# Nanobody replacements against a bacterial S4 domain protein

The site on this bacterial RNA-binding S4 domain-containing protein posed a problem of mixed chemistry. Glutamates and other polar groups lay among aliphatic and aromatic side chains, across both helices and loops. A binder had to cover the nonpolar surface while compensating the polar groups for the water it displaced.

Target sequence: MIELQQFLKIVLNVSGGEAKHIIQEGLVYVNGVVETHRSRKLALEDEVEVNLEEVAGQKYRVSDFIEAQ

Starting nanobody (VHH) sequence: QVQLVESGGALVQPGGSLRLSCAASGFTSSIPYMRWYRQAPGKEREWVAGIWIRSGFISYEDSVEGRFTISRDDARNTVYLQMNSLKPEDTAVYYCAALVRIGRYVNYNYWGQGTQVTVSS

Here is the predicted structure of the unmutated complex.
């Protein structure tokens, strides 16, 4: 299972440090609920949102970016 | 054609200060997210600081927080990095980067050519 920090690096195309700070500031939602723990394990059916104006309206379904192993 | 041009890199003594500039041109709209990376010889490129332009969210890599300040000038499409209390470990080529949305769910990184900062006694 992919962790939230690694998933954000992929979908936002940012560094791990950038992803960590976005998560820790409470800007990230998993299935509509804020997640501040960067090592949160994501299931394929999970949906991630980032509360930054620049990416507003983008919902990232994990299965769209990560294949099951 | 889009372009990022860094300037302001120099040789300074430990404890000194520098201000880097990154001028952006050729972008059709304001850039959503601008930041600074750096790369020392033999090391991986590492993120230093970033500013999300519309939301106003600013963040720093832990080792530079309190010493470096990122800022911008919207009118000139320019981002600055004020570096204070410089240390030899800050020696690196500093790169400006712009993250732009180029498609649904696709973000692309544009990079400048870099500017050399050397902190040595």
């Amino acid at each position: 299972m992919i962790e939230l920090q690694q998933f954000l690096k992929i979908v936002l195309n940012v560094s791990g440090g950038e992803a960590k700070h976005i998560i820790q500031e409470g800007l990230v939602y998993v299935n509509g609920v804020v997640e501040t723990h960067r090592s949160r394990k994501l299931a394929l059916e999970d949906e991630v949102e980032v509360n930054l104006e620049e990416v507003a309206g983008q919902k990232y379904r994990v299965s769209d970016f990560i294949e099951a192993q | 054609q889009v372009q990022l041009v860094e300037s302001g890199g120099a040789l300074v003594q430990p404890g000194g200060s520098l201000r880097l500039s990154c001028a952006a041109s050729g972008f059709t709209s304001s850039i959503p997210y601008m930041r600074w990376y750096r790369q020392a010889p033999g090391k991986e490129r590492e993120w230093v600081a970033g500013i999300w332009i519309r939301s106003g969210f600013i963040s720093y890599e832990d080792s530079v927080e309190g010493r470096f300040t990122i800022s911008r000038d919207d009118a000139r499409n320019t981002v600055y990095l004020q570096m204070n209390s410089l240390k030899p470990e800050d020696t690196a080529v500093y790169y400006c980067a712009a993250l732009v949305r180029i498609g649904r769910y696709v973000n692309y990184n544009y990079w400048g050519q870099g500017t050399q900062v050397t902190v040595s006694s």

All structures and binding outcomes here were predicted by a model, and none was measured in an assay. Numbering is sequential along each chain and follows no antibody scheme. Each trial was made from the current lead, initially the starting nanobody, and compared with it.

## Trial 1: S55R/N109D

Once S55R/N109D was in the sequence, predicted affinity was lower. In CDR2, Ser55 had rested on target Leu52 and hydrogen-bonded to target Glu54 through its backbone and hydroxyl. Arginine gave this up to lie against target Leu27, and binder Arg54 stopped packing against the glutamate. In CDR3, Asp109 still bonded to target Asn13, though no longer to its backbone. The CDR2 disruption seemed the likelier cause, but neither replacement was isolated, and neither was kept.

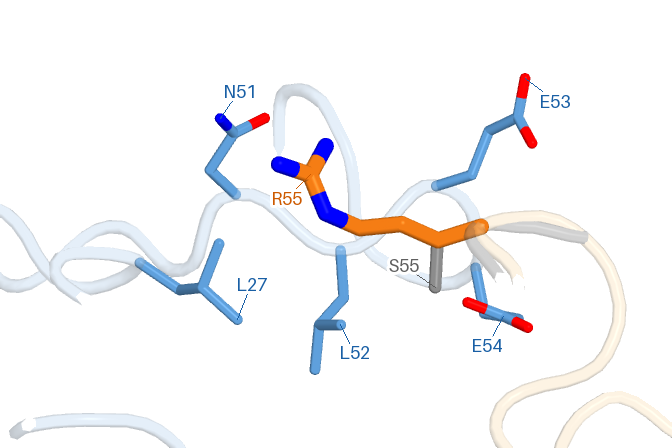
S55R is shown with the old side chain in gray, the new one in orange, and target residues including Leu27, Leu52 and Glu54 in blue. Dashes in these pictures mark polar contacts in a single prediction; the description keeps to bonds found in a majority of the models.

## Trial 2: I53V

In the I53V variant, the modelled interaction with the target was essentially preserved. This CDR2 residue bonded to target Glu54 through its backbone, which valine could do equally well. Binder Arg35 and Arg101 lost contacts with target Asn13 and Gln58, respectively, at no evident cost. The current lead kept isoleucine.

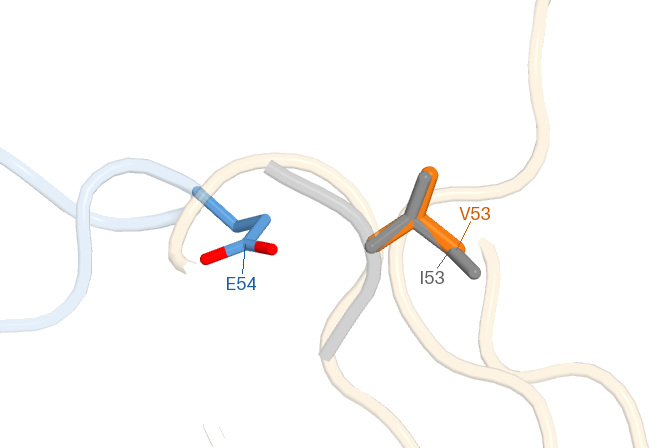
I53V is shown beside target Glu54.

## Trial 3: W52F/S55Y

Predicted binding after W52F/S55Y was far weaker. In CDR2, Trp52 had lain against target Ile22, Leu52 and Glu54, close to the hydrogen bonds made by binder Ser55. The variant could not be placed reliably on the target, so its contacts were unknown. Shrinking one side chain while enlarging its neighbour may have spoiled the loop's fit. The pair was discarded.

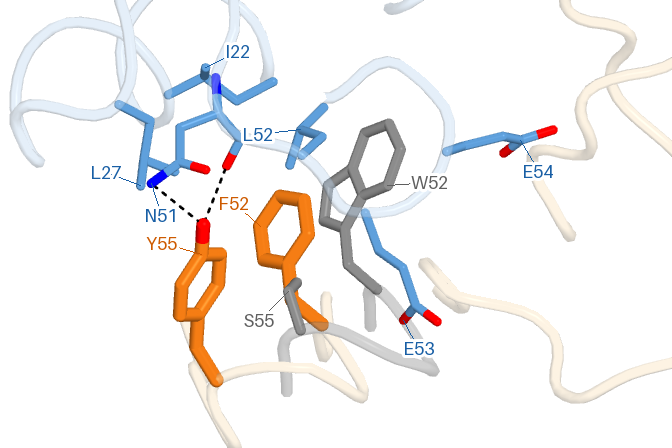
W52F/S55Y is shown with target residues including Ile22, Leu27, Leu52 and Glu54.

## Trial 4: P32F

P32F left the binder's computed hold about as it was in the current lead. Phenylalanine at this CDR1 position leaned on target Glu54 just as proline had, while binder Arg101 lost touch with target Gln58. The aromatic ring found no additional partner and was not adopted.

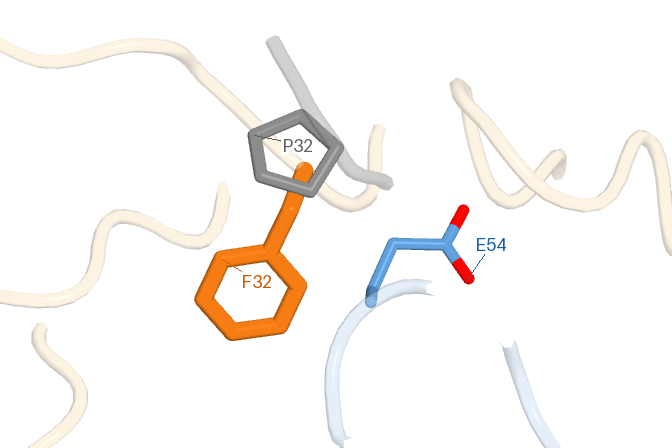
P32F is shown next to target Glu54.

## Trial 5: T28I

As a result of T28I, predicted affinity was neither appreciably gained nor lost. Neither side chain at this CDR1 position made a lasting contact, so the extra hydrophobic surface presumably had nothing to cover. Binder Arg35 lost its bond to the backbone of target Asn13, again without apparent penalty. Threonine stayed.

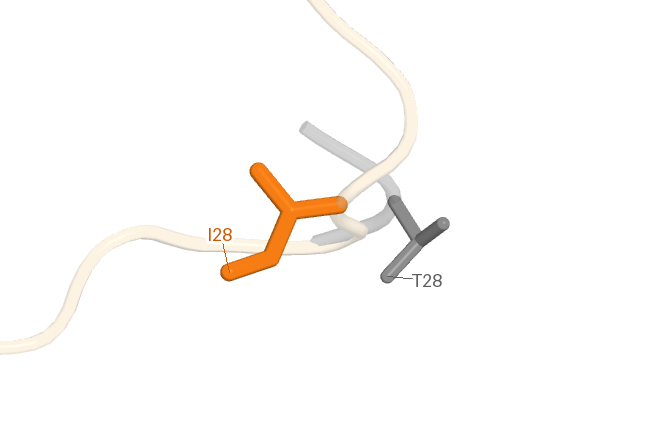
T28I is shown with no target residue near enough to be drawn.

## Trial 6: Y33A/N107M

With Y33A/N107M, the modelled hold on the target tightened. Tyr33 in CDR1 had touched and hydrogen-bonded to target Glu18, whereas alanine made no persistent contact. In CDR3, Met107 lost the asparagine's bond to the backbone of target Val11, but kept the packing against target Leu12 and the backbone bond to target Asn13.

The surroundings also shifted. Binder Trp52 gained a hydrogen bond to target Glu18 as binder Tyr37 lost its own, and framework Trp47 reached target Ser15. Packing lapsed between binder Trp52 and target Ile22, and between binder Arg101 and target Gln58. Removing the tyrosine may have let its neighbours settle, although this trial alone could not apportion credit. The variant became the current lead.

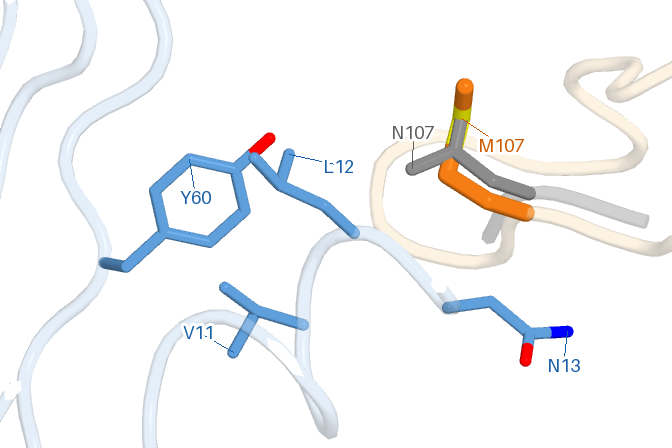
N107M is shown with target Val11, Leu12, Asn13 and Tyr60.

## Trial 7: S55Y

Once S55Y was introduced alone, computed affinity fell. Tyrosine lay against target Leu52 and Glu53 but lacked the serine's hydrogen bonds to target Glu54. That glutamate also lost its contact with binder Pro32 and its bond from the backbone of binder Arg54. New packing of binder Trp52 against target Val14 and Ile22 did not compensate. As with arginine earlier, a bulky residue appeared to disturb a loop shaped to cradle a carboxylate. Serine was retained.

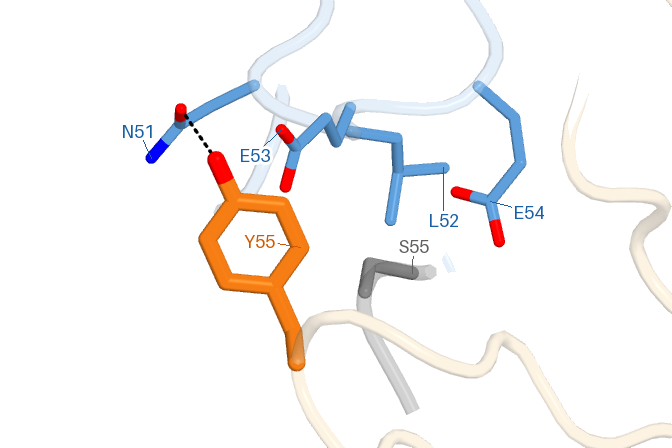
S55Y is shown with target Asn51, Leu52, Glu53 and Glu54.

## Trial 8: F57Y

In the F57Y variant, the predicted interaction was roughly maintained. Phe57 in CDR2 had covered target His21, Ile22, Glu25, Leu27 and Leu52. Tyrosine occupied much the same patch and hydrogen-bonded to the histidine's backbone, while framework Asp62 gained a bond to the same residue. These polar gains may only have repaid the cost of displacing water. The current lead was unchanged.

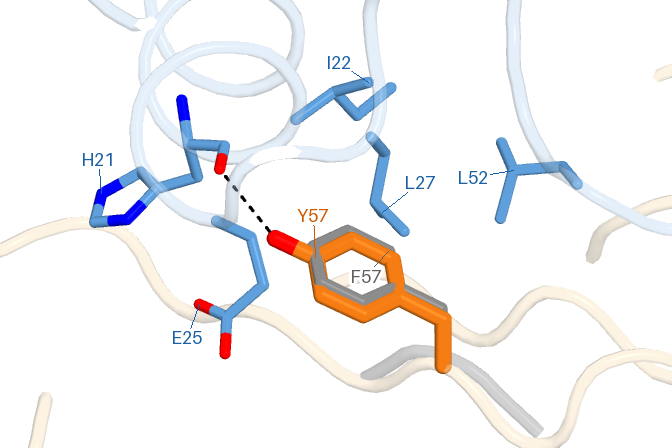
F57Y is shown with target His21, Ile22, Glu25, Leu27 and Leu52.

## Trial 9: P32M

Binding after P32M was predicted to be stronger. Methionine packed against target Glu54, as proline had, and binder Trp52 regained its contact with target Ile22. A flexible side chain may have fitted this part of CDR1 better than proline or phenylalanine, although phenylalanine had been tried in a different background and the contacts explained little. P32M joined Y33A/N107M in the current lead.

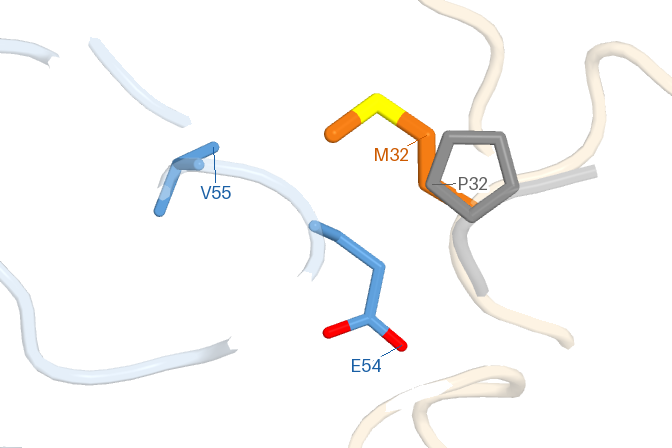
P32M is shown beside target Glu54 and Val55.

## Trial 10: M107N

M107N left the modelled hold tighter than that of the current lead. The restored CDR3 asparagine exchanged methionine's packing against target Leu12 for a hydrogen bond to that residue's backbone, and the bond to target Asn13 persisted. Binder Arg35 also gained packing against target Glu18, as did binder Tyr105 against target Gln58. An amide seemed better suited to this accessible stretch of backbone, which suggested that the earlier paired gain had come from Y33A. The reversion was kept, making the current lead P32M/Y33A.

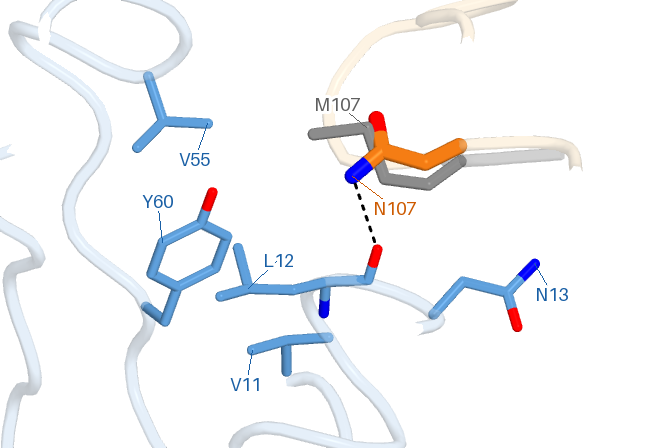
M107N is shown with target residues including Val11, Leu12 and Asn13.

## Trial 11: A33Y

As a result of A33Y, predicted affinity was lost. Where alanine had made no stable contact, the returning CDR1 tyrosine touched target Val14 and Glu18 and hydrogen-bonded to the latter. However, binder Arg35, Trp52 and Ser55 lost their packing against target Glu18, Val14 and Leu52, respectively. This trial isolated position 33 and suggested that the ring made its contacts at its neighbours' expense. Alanine stayed.

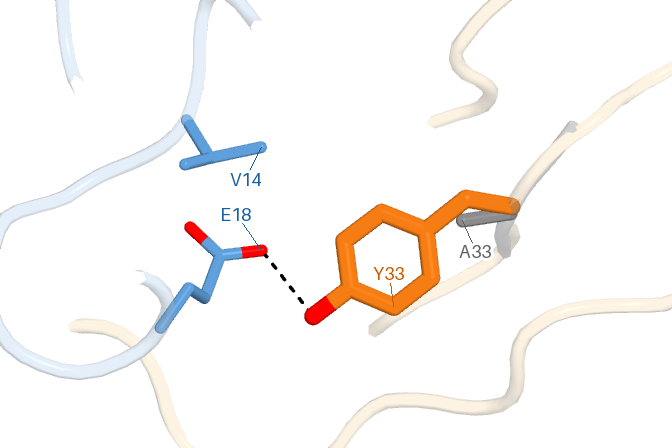
A33Y is shown with target Val14 and Glu18.

## Trial 12: R54L/R101S

With R54L/R101S, the computed hold was practically unchanged. In CDR2, Leu54 gave up the arginine's salt bridge and packing with target Glu53, but kept its packing and backbone bond with target Glu54. In CDR3, Ser101 lost the arginine's bond to the backbone of target Glu54, and binder Asn109 lost a bond to target Asn13. Both positive charges appeared dispensable, perhaps because water competed well for their partners. The pair was not carried forward.

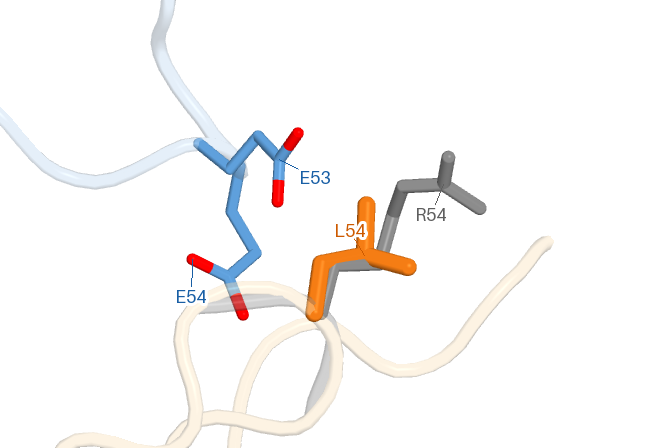
R54L is shown with target Glu53 and Glu54.

## Trial 13: R54P/Y108K

Once R54P/Y108K was in place, expected affinity was lower. Pro54 in CDR2 still touched target Glu53 and Glu54, but proline has no backbone NH, and the hydrogen bond to the latter disappeared. Binder Ser55 also slipped off target Leu52. Lys108 in CDR3, like tyrosine, only grazed target Asn13. Since leucine at position 54 had kept the backbone bond and been tolerated, the missing donor was a plausible cause, though lysine could not be excluded. Both replacements were dropped.

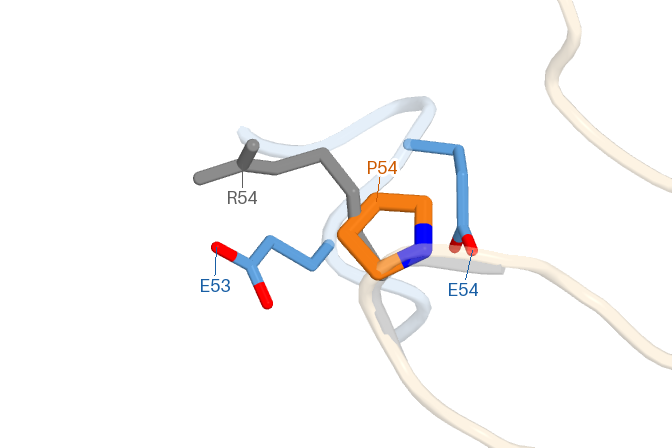
R54P is shown with target Glu53 and Glu54.

## Trial 14: F57N/Y105E

In the F57N/Y105E variant, the modelled interaction was weakened. Asn57 in CDR2 bonded to target Glu25 and touched target Leu52, but left the rest of the phenylalanine's patch uncovered. Tyr105 in CDR3 had nestled against target Gln58, Tyr60 and Phe65, a surface that glutamate scarcely reached. Either loss of aromatic packing could have mattered, as could adding negative charge near an acidic site. The current lead kept both rings.

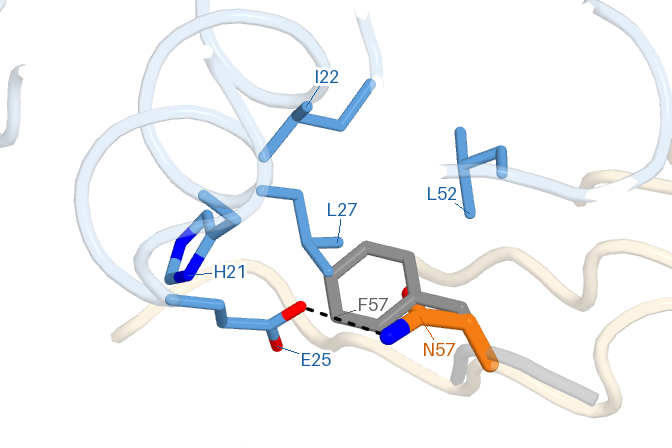
F57N is shown with target His21, Ile22, Glu25, Leu27 and Leu52.

## Trial 15: W52V

Computed binding after W52V was far weaker. In the current lead, this CDR2 tryptophan spanned target Val14, Ile22, Leu52 and Glu54, and with valine no trustworthy arrangement of the complex emerged. Valine was probably too short to bridge the target's helix and loops. Together with W52F/S55Y, this pointed to a need for the full indole, and tryptophan was retained.

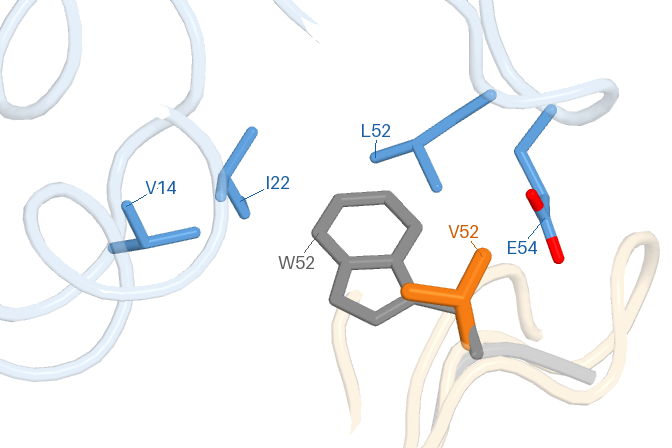
W52V is shown laid onto the earlier design's pose, with target Val14, Ile22, Leu52 and Glu54.

## Trial 16: Y108T

Y108T left the predicted hold much as it was. Tyrosine and threonine at this CDR3 position each only brushed target Asn13, so the ring apparently contributed little. The replacement was not adopted.

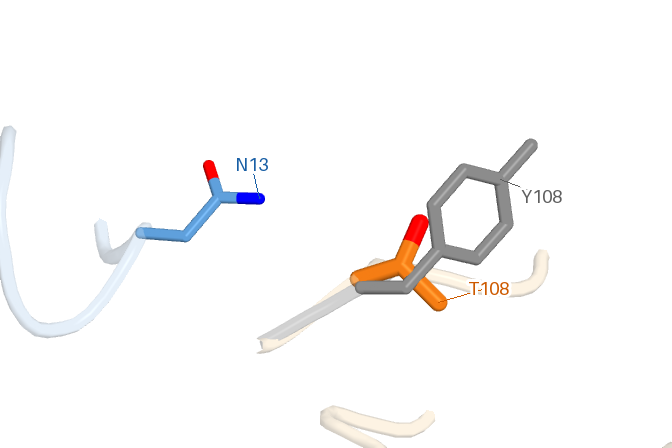
Y108T is shown near target Asn13.

## Trial 17: Y108D

As a result of Y108D, modelled affinity showed no clear gain or loss. Aspartate had the same marginal contact with target Asn13 as tyrosine, suggesting that this position was peripheral enough to tolerate a negative charge. The current lead stood.

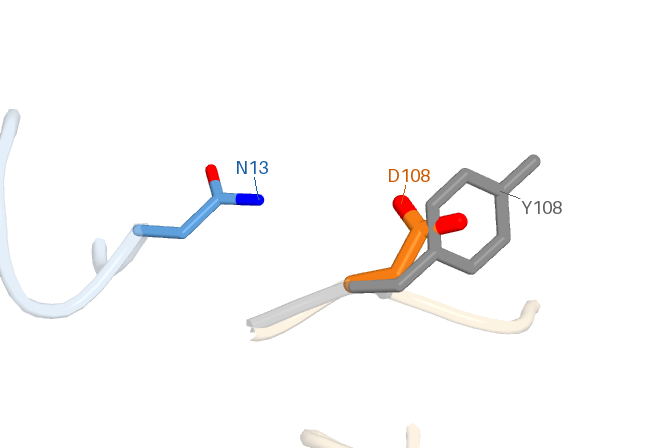
Y108D is shown near target Asn13.

## Final design: P32M/Y33A

The best design overall carried P32M/Y33A, both in CDR1. It was predicted to bind far better than the starting nanobody, and its interface was modelled with confidence.

Final sequence: QVQLVESGGALVQPGGSLRLSCAASGFTSSIMAMRWYRQAPGKEREWVAGIWIRSGFISYEDSVEGRFTISRDDARNTVYLQMNSLKPEDTAVYYCAALVRIGRYVNYNYWGQGTQVTVSS

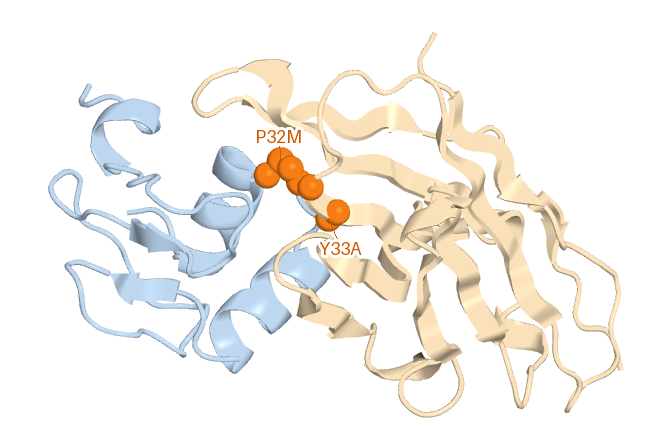
The whole final complex is shown with the target in pale blue, the binder in pale orange, and the P32M/Y33A side chains as orange spheres.

## What this target wanted from a binder

The predictions favored large aromatic side chains over the target's nonpolar surface. The case was clearest for binder Trp52, while Phe57 and Tyr105 were supported jointly, with tyrosine acceptable at 57. Around target Glu54, they favored CDR2 backbone hydrogen bonds from positions 53 to 55, a small hydroxyl-bearing serine at 55, and methionine at CDR1 position 32. Alanine was preferred to tyrosine at binder position 33, probably because it left room for its neighbours, and asparagine was preferred to methionine at 107, facing the target's backbone. Binder Arg35, Tyr37 and Trp47 surrounded target Glu18 but were never varied.

The predictions argued against shrinking binder Trp52 or adding bulk at 55. Less directly, they argued against proline at 54 and against replacing the rings at 57 and 105 together with smaller polar groups. Little was gained from the replacements tried at 28, 53 and 108, and the arginines at 54 and 101 appeared optional. Despite the site's many glutamates, shape and backbone hydrogen bonding seemed to count for more than those positive charges.